Researcher: The target is a cold-shock protein from a Deltaproteobacteria bacterium: MNDVAPPVTAAADDPRSRFYQGTILRLYSGSRSGLVRTGSGRDVPFAMSDVRLLGTDRGFAALREGMQVGFDLGWTSRGRRVTTIRLFD

The starting antibody Fv is: VH: EVQLVESGGGLVRPGRSLRLSCTVSGFTFSNYGMSWVRQAPGKGLEWISFINSEARGYTKEYAASVKGRFTISRDDSKNIAYLQMNSLKTEDTAVYYCTRWIDSSKPNSDDLAMDVWGQGTTVTVSS VL: DIQMTQSPSSLSASVGDRVTITCRTSQDVKKDLAWYQQKPGKAPKLLIFDATKLHTGVPSRFSGSGSGTVFTLTISSLQPEDFAAYYCQQLYSPPLTFGQGTRLEIK

Predicted complex (target, then binder):
Amino acid sequence: MNDVAPPVTAAADDPRSRFYQGTILRLYSGSRSGLVRTGSGRDVPFAMSDVRLLGTDRGFAALREGMQVGFDLGWTSRGRRVTTIRLFD
Amino acid sequence: EVQLVESGGGLVRPGRSLRLSCTVSGFTFSNYGMSWVRQAPGKGLEWISFINSEARGYTKEYAASVKGRFTISRDDSKNIAYLQMNSLKTEDTAVYYCTRWIDSSKPNSDDLAMDVWGQGTTVTVSS
Amino acid sequence: DIQMTQSPSSLSASVGDRVTITCRTSQDVKKDLAWYQQKPGKAPKLLIFDATKLHTGVPSRFSGSGSGTVFTLTISSLQPEDFAAYYCQQLYSPPLTFGQGTRLEIK
């Protein structure tokens, strides 16, 4: 029997491996906020006041409903919310 | 087999320090967040600290009762989580459990729970 | 801090009984709630997460329900090994507080 090689994993620096993957479900332009649908089907809110937006310099205007994004969750003063959104294109 | 083994408990006087260790095995430690939870004699459970996984930047949280006195840390290369407890008070007397959180490295997981617990180590703070 | 109140604080029941334990939160925690079982002298064990999801290896007689501020743990047919303390925990906002516990005793 040959040795089983360890699984190949993404490099630690790969930006996509660093984030959860999700979809912008809803945007509310008046409050600069929205919802991200997670891979598990949960809808998690964000507000731009709590979010570090990466991969663009256009801010909220870069976001579109249906856009696939990287994201992280965190605890905020308003509970558990999206705290990072990363655009890859 | 997944195991968490706490050590470093003992009897100490108020104002002194202790460092607790949680040695883990049976899983890829760097993929998991960890917490310390304590239980005073005859009392309920109190969450006291959290440290996130490598993928989530090792972020930390503390209960107000220990913030500024206790420090959670981890060494992923040694498979050990730590709780440094400074300025100990009699009300810190408890069994201290280390806990593992559900795997946070997976891209589609947003579940929260402490799914594996150690058997605890006892800290007694008395004069 | 989010306060967590369990009811009852203790109860006596017989093998085969249906048992319900309630956890009330002082703030909306969505579904970020877990239930744990602790037997005397032992570490706690996860039963339910995300308010309703059964943890792997937990018997199907255990179930969780609720969202927001009111949650229940139900044991549909009590077994001898179920006599223990039960704790809810909110995971919505630090500090990640536990309820005070419910002691379930044999009648």
């Amino acid at each position: 029997m040959n040795d089983v090689a360890p699984p190949v994993t993404a490099a630690a620096d790969d930006p996509r491996s660093r984030f959860y993957q999700g979809t912008i479900l809803r945007l509310y332009s008046g409050s600069r906020s929205g919802l991200v649908r997670t891979g598990s089907g949960r809808d998690v809110p964000f507000a731009m006041s709590d979010v570090r937006l990466l991969g663009t310099d256009r801010g909220f205007a870069a976001l579109r409903e249906g856009m696939q994004v990287g994201f992280d969750l965190g605890w905020t003063s308003r509970g558990r919310r999206v705290t990072t959104i990363r655009l890859f294109d | 087999e997944v195991q968490l083994v706490e050590s470093g408990g003992g009897l100490v006087r108020p104002g002194r320090s202790l460092r607790l260790s949680c040695t883990v095995s049976g899983f890829t430690f760097s993929n998991y967040g960890m917490s310390w939870v304590r239980q005073a004699p005859g009392k309920g459970l109190e969450w006291i600290s959290f440290i996130n996984s490598e993928a989530r930047g090792y972020t930390k949280e503390y209960a107000a009762s220990v913030k500024g006195r206790f420090t959670i840390s981890r060494d992923d290369s040694k498979n050990i989580a730590y709780l440094q407890m400074n300025s100990l008070k009699t009300e810190d007397t408890a069994v201290y459990y280390c806990t593992r959180w559900i795997d946070s490295s997976k891209p589609n997981s947003d579940d929260l729970a402490m799914d594996v617990w150690g058997q605890g180590t006892t800290v007694t703070v008395s004069s | 801090d989010i306060q967590m109140t369990q009811s009852p604080s203790s109860l006596s029941a017989s093998v085969g009984d249906r048992v319900t334990i309630t956890c009330r939160t002082s703030q909306d925690v969505k579904k970020d709630l877990a239930w744990y079982q602790q037997k005397p002298g032992k570490a706690p064990k996860l039963l339910i997460f995300d308010a309703t999801k059964l943890h792997t290896g937990v018997p199907s007689r255990f179930s969780g329900s609720g969202s927001g501020t009111v949650f229940t743990l139900t044991i549909s047919s009590l077994q001898p090994e179920d006599f223990a303390a039960y704790y809810c925990q909110q995971l919505y906002s630090p500090p990640l507080t536990f309820g005070q516990g419910t002691r379930l005793e044999i009648k």

Where do they meet?

Modeller: All structures and binding effects here are computed, not measured. Antibody residues carry HC or LC for heavy or light chain, unprefixed residues are the target's, and numbering is sequential along each chain.

W75 lies against HC F50, HC W101, LC P94 and LC L96. HC R56 hydrogen-bonds to Y20 and the R18 backbone and pairs with D72, while HC D110 hydrogen-bonds to T38 and S40. LC D32 forms salt bridges with R42 and R80, and LC Y92 lies along R78 to R80.

Researcher: What does HC S104T/S109Y/L112M do?

Modeller: It is predicted to be neutral, so the start remains the running best. Within CDR-H3, HC M112 keeps R80 and also reaches W75, but HC Y109 loses a backbone hydrogen bond to Y20. HC T104 only grazes Y20, as serine does.

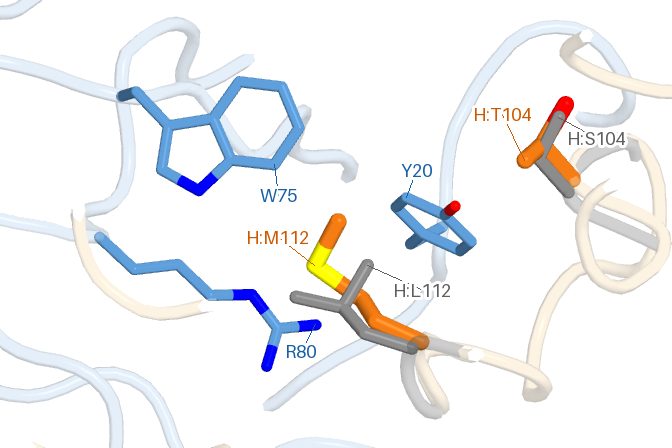
HC L112M/S104T near Y20, W75 and R80, with old side chains gray, new ones orange and target residues blue. Each close-up shows one of several predicted models, with close polar atoms joined by dashes; the description keeps to bonds found in a majority of the models.

Researcher: And HC A55N with LC L96M?

Modeller: These are predicted to be tolerated, without displacing the running best. HC N55 in CDR-H2 gains packing and a backbone hydrogen bond with R18, and LC M96 still meets W75. Losing the bond from HC S109 to Y20 may offset the gain.

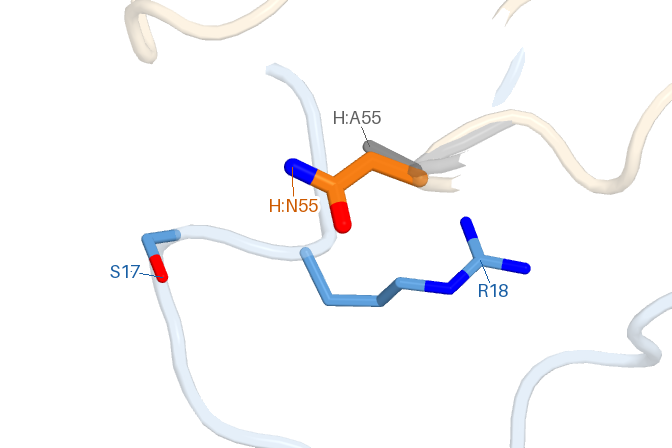
HC A55N beside S17 and R18.

Researcher: What about HC F50A/S104D with LC D32G?

Modeller: Predicted binding is far weaker, with no reliable placement on the target. Alanine removes a ring from beside W75, and glycine removes the partner of R42 and R80. Either loss could matter.

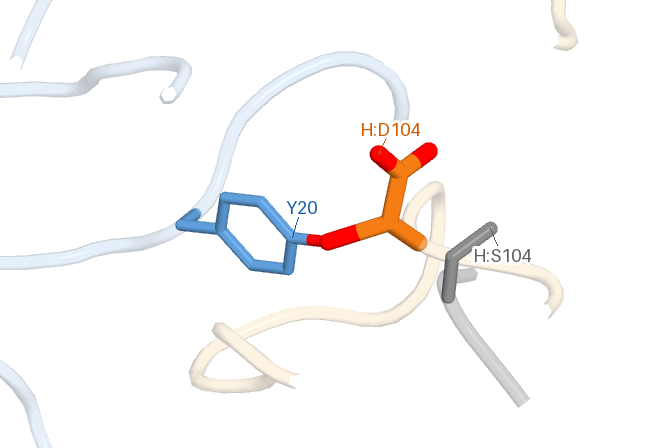
HC S104D with Y20.

Researcher: HC E54D with LC D32S?

Modeller: This design is predicted to be harmful, and its pose is uncertain. HC E54 has no stable contact to lose, so suspicion falls on serine in CDR-L1, which cannot form the arginine salt bridges.

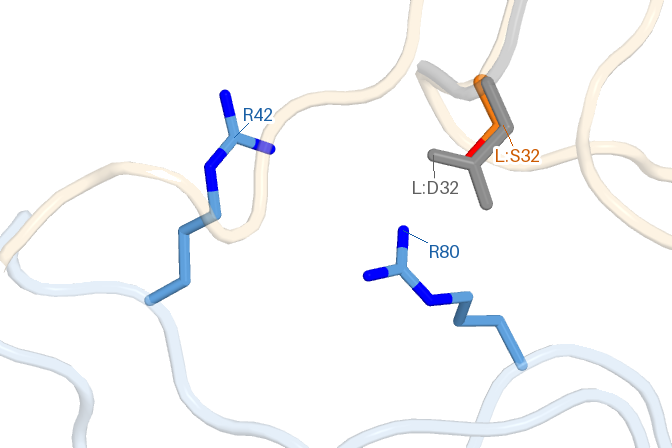
LC D32S with R42 and R80.

Researcher: How does HC F50G/G57A/S109N fare?

Modeller: It is predicted to be severely damaging, leaving no trustworthy contacts to read. Again the ring against W75 is gone, a plausible cause that is not isolated here.

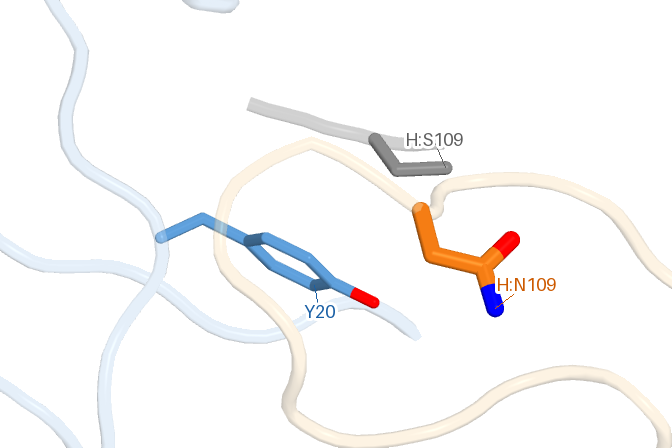
HC S109N with Y20.

Researcher: And HC L112R with LC D32Q?

Modeller: The pair is predicted to be strongly deleterious, and no dependable pose emerges. Both original residues touch R80. Adding a positive charge there while removing a negative one probably suits this basic patch poorly.

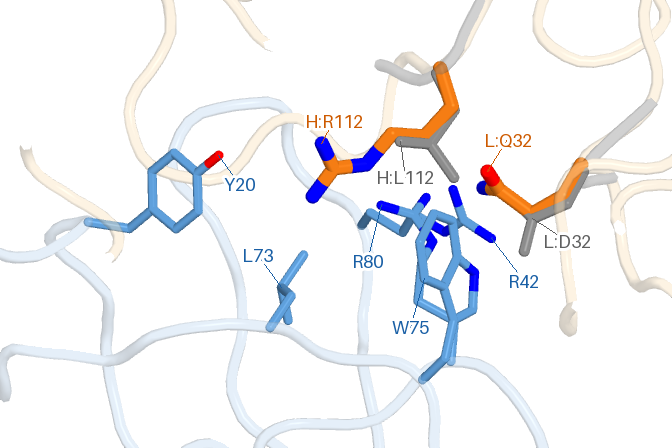
HC L112R and LC D32Q overlaid on the earlier pose, near R42, W75 and R80.

Researcher: What of HC F50Y/R56E/L112V?

Modeller: Predicted binding is much weaker, with the placement unresolved. Glutamate would face acidic D72 where arginine forms a salt bridge, so repulsion is plausible, though packing at W75 and R80 may suffer too.

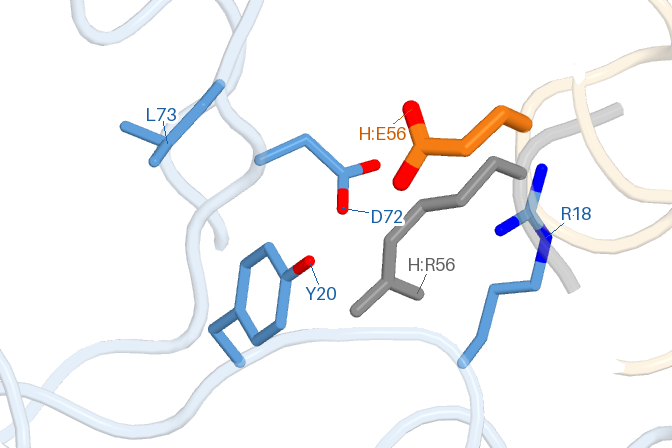
HC R56E overlaid on the earlier pose, near R18, Y20 and D72.

Researcher: What happens with LC S93F/P94L?

Modeller: It is predicted to be beneficial and becomes the running best. In CDR-L3, serine hardly reaches the target, whereas LC F93 rests on R78 and G79, and LC L94 keeps the W75 contact. The added packing seems to outweigh a lost hydrogen bond from LC Y92 to the R78 backbone.

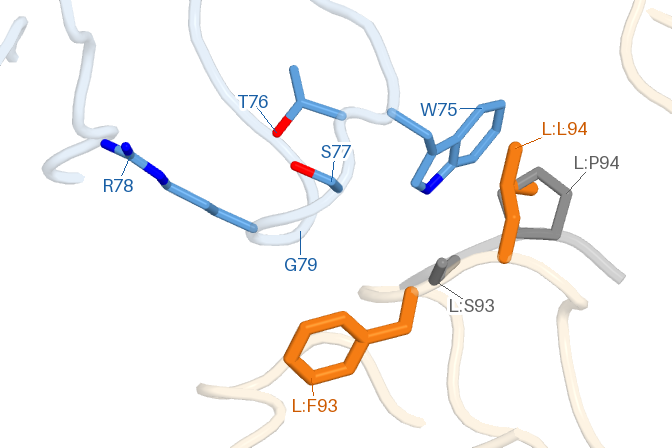
LC S93F/P94L along W75 to G79.

Researcher: And HC A55L/D111A with LC K31D?

Modeller: Predicted binding is stronger, and all three carry forward. HC L55 packs against R18, which alanine only brushes, perhaps using the arginine's nonpolar stem. HC A111 stays marginal to R42 and LC D31 has no steady contact, so their contributions are unclear.

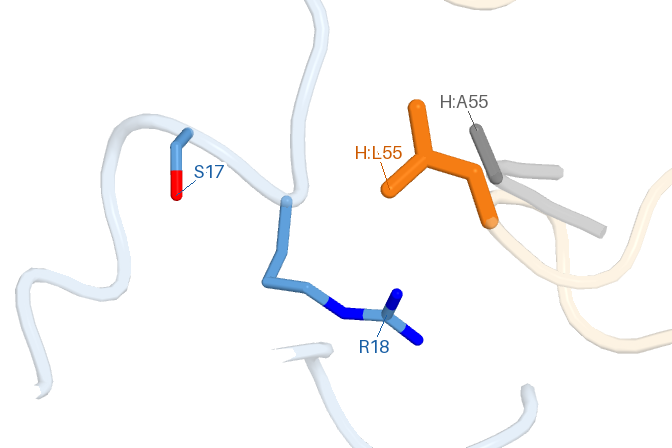
HC A55L beside S17 and R18.

Researcher: HC S104L/P107D with LC L94N?

Modeller: That is predicted to be damaging. HC L104 gains packing on Y20, but HC D107 loses proline's light touch on Y20 and Q21, and LC N94 largely releases W75. A polar amide probably covers that ring less well than leucine or proline.

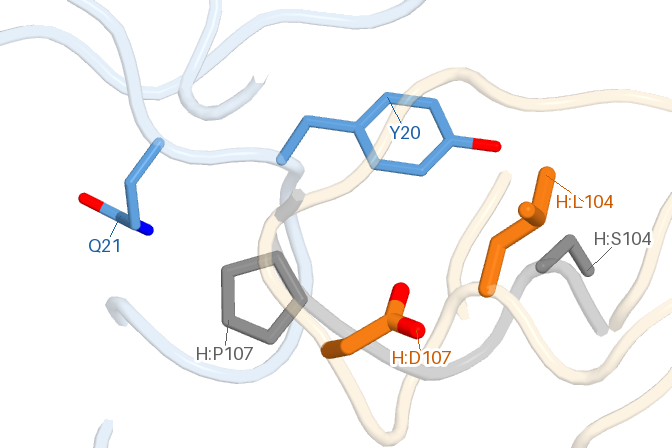
HC S104L/P107D near Y20 and Q21.

Researcher: How about HC P107Y with LC Y92R/F93I?

Modeller: It is predicted to be very harmful. The pose shifts, HC Y107 finds no stable partner, and CDR-L3 loses its packing along R78 to R80 and its backbone bond with R80. Trading a ring for a positive charge beside these arginines may be to blame.

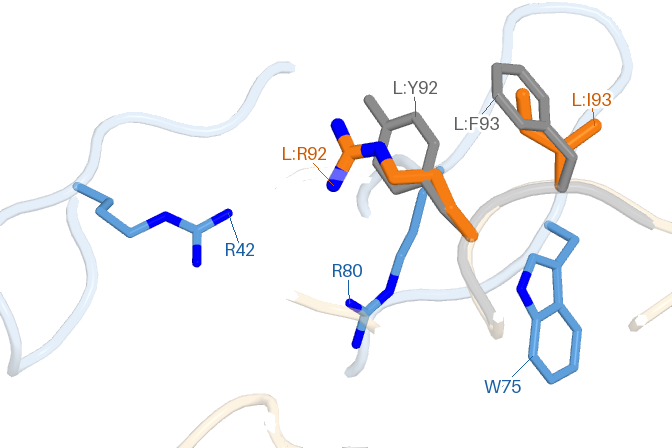
LC Y92R/F93I with R42, W75 and R80, the old binder overlaid on the new pose.

Researcher: What does HC N108D with LC D32Y do?

Modeller: This design is predicted to be advantageous and takes over as the running best. LC Y32 exchanges salt bridges for packing on R42 and R80, as aromatic rings often do with arginine's flat end. LC D31 now pairs with R42, so an acidic partner remains, and HC G57 gains a backbone bond with V8. HC D108 meets G39 as asparagine does.

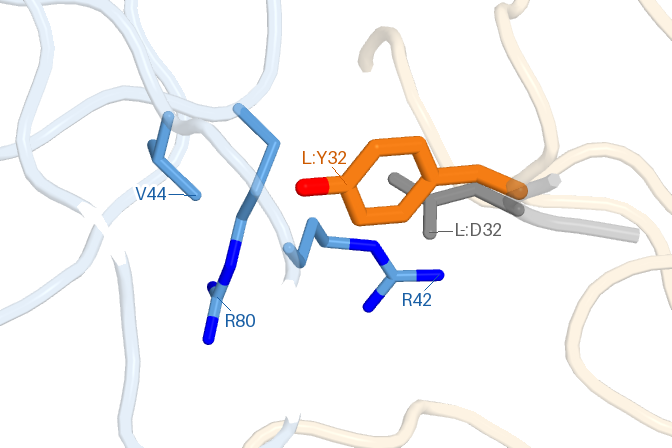
LC D32Y with R42, V44 and R80.

Researcher: And HC Y58E/D108N/S109N?

Modeller: It is predicted to be harmless, and the running best stands. HC E58 gives up tyrosine's packing on V4, while HC N108 keeps G39 and HC N109 still skims Y20. Since HC N108D is undone here, LC D32Y seems the likelier source of the preceding gain.

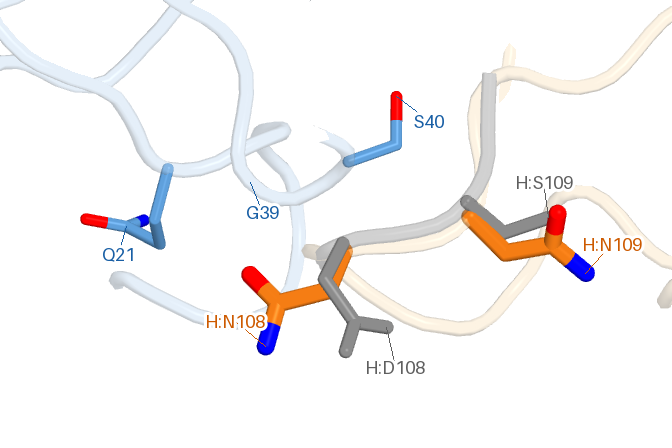
HC D108N/S109N near Q21, G39 and S40.

Researcher: HC D110N with LC D31Y/F93V?

Modeller: Predicted binding is weaker. HC N110 rests on L73, losing the hydrogen bonds to T38 and S40 and the R42 salt bridge. LC Y31 touches R42 without pairing charges, and LC V93 keeps G79 but not R78. These losses cannot be separated.

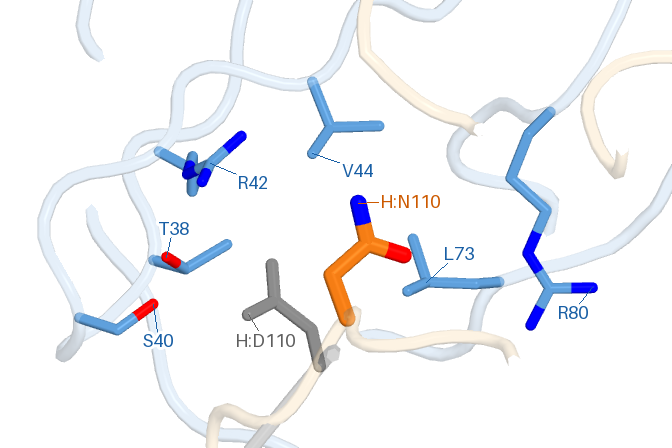
HC D110N among T38, S40, R42 and L73.

Researcher: What about HC R56P/D108S with LC D31Y?

Modeller: The combination is predicted to be highly deleterious. The pose moves, HC P56 loses arginine's hold on R18 and Y20, and neighbouring HC G57 loses V8, perhaps because proline constrains the loop. HC S108 loosens from G39, and LC Y31 again replaces a salt bridge with packing.

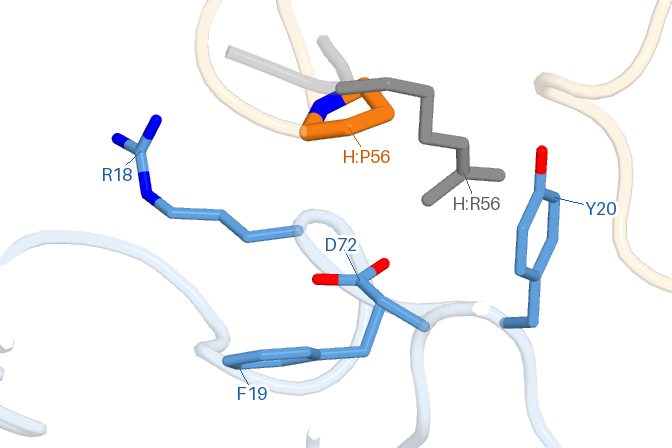
HC R56P with R18, F19, Y20 and D72.

Researcher: And HC A111S with LC D31K?

Modeller: It is predicted to be neutral and is not kept. HC S111 makes no steady contact, and LC K31 puts a like charge near R42 in place of a salt bridge. New hydrogen bonds from HC D108 to S40 and HC S109 to R42 may compensate, so that bridge appears dispensable.

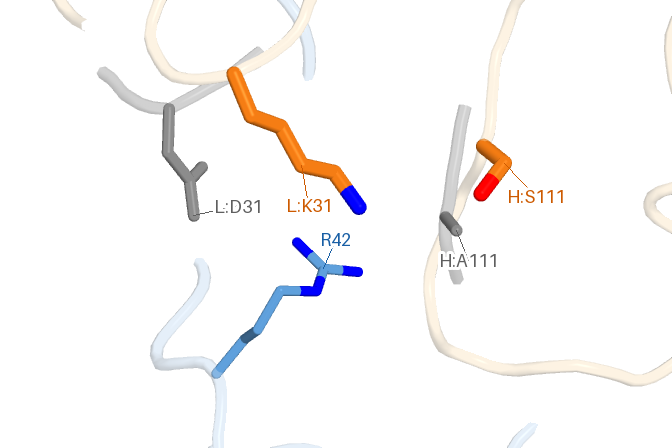
LC D31K and HC A111S around R42.

Researcher: How does HC Y58A with LC Y32D/F93Y fare?

Modeller: It is predicted to be harmful. HC A58 loses V4, a loss tolerated earlier, and LC Y93 still covers R78 and G79. LC D32 regains its salt bridges, but HC D110 and LC D31 lose theirs to R42, again suggesting that tyrosine fits better here.

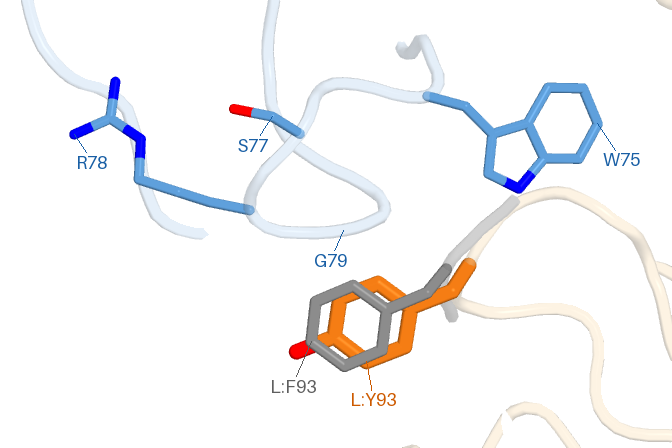
LC F93Y beside W75, S77, R78 and G79.

Researcher: Which design is best overall?

Modeller: The one carrying HC A55L/N108D/D111A and LC K31D/D32Y/S93F/P94L, with a confidently modelled interface and far stronger predicted binding than the start: VH: EVQLVESGGGLVRPGRSLRLSCTVSGFTFSNYGMSWVRQAPGKGLEWISFINSELRGYTKEYAASVKGRFTISRDDSKNIAYLQMNSLKTEDTAVYYCTRWIDSSKPDSDALAMDVWGQGTTVTVSS VL: DIQMTQSPSSLSASVGDRVTITCRTSQDVKDYLAWYQQKPGKAPKLLIFDATKLHTGVPSRFSGSGSGTVFTLTISSLQPEDFAAYYCQQLYFLPLTFGQGTRLEIK

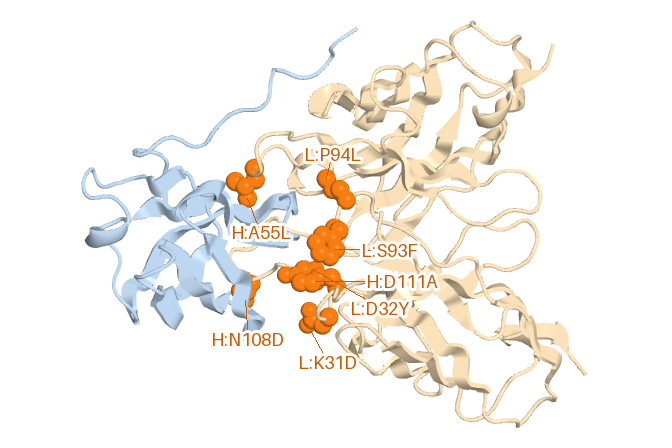
The final complex, with the target pale blue, the binder pale orange and mutated side chains as orange spheres.

Researcher: What does this target want from a binder?

Modeller: The predictions favor nonpolar cover for W75, from HC F50, HC W101, LC L94 and LC L96, and aromatic rings against R42 and R78 to R80, from LC Y32, LC Y92 and LC F93. They also favor arginine at HC 56 for R18 and Y20, possibly helped by leucine at HC 55, and aspartate at HC 110 for T38, S40 and R42. HC 58 and HC 109 seem more forgiving.

They disfavor shrinking HC F50, acid or proline at HC 56, glycine, serine or glutamine at LC 32, asparagine at LC 94, and arginine beside R80 at HC 112 or LC 92. Because every design changes several residues, each single-position preference is an inference.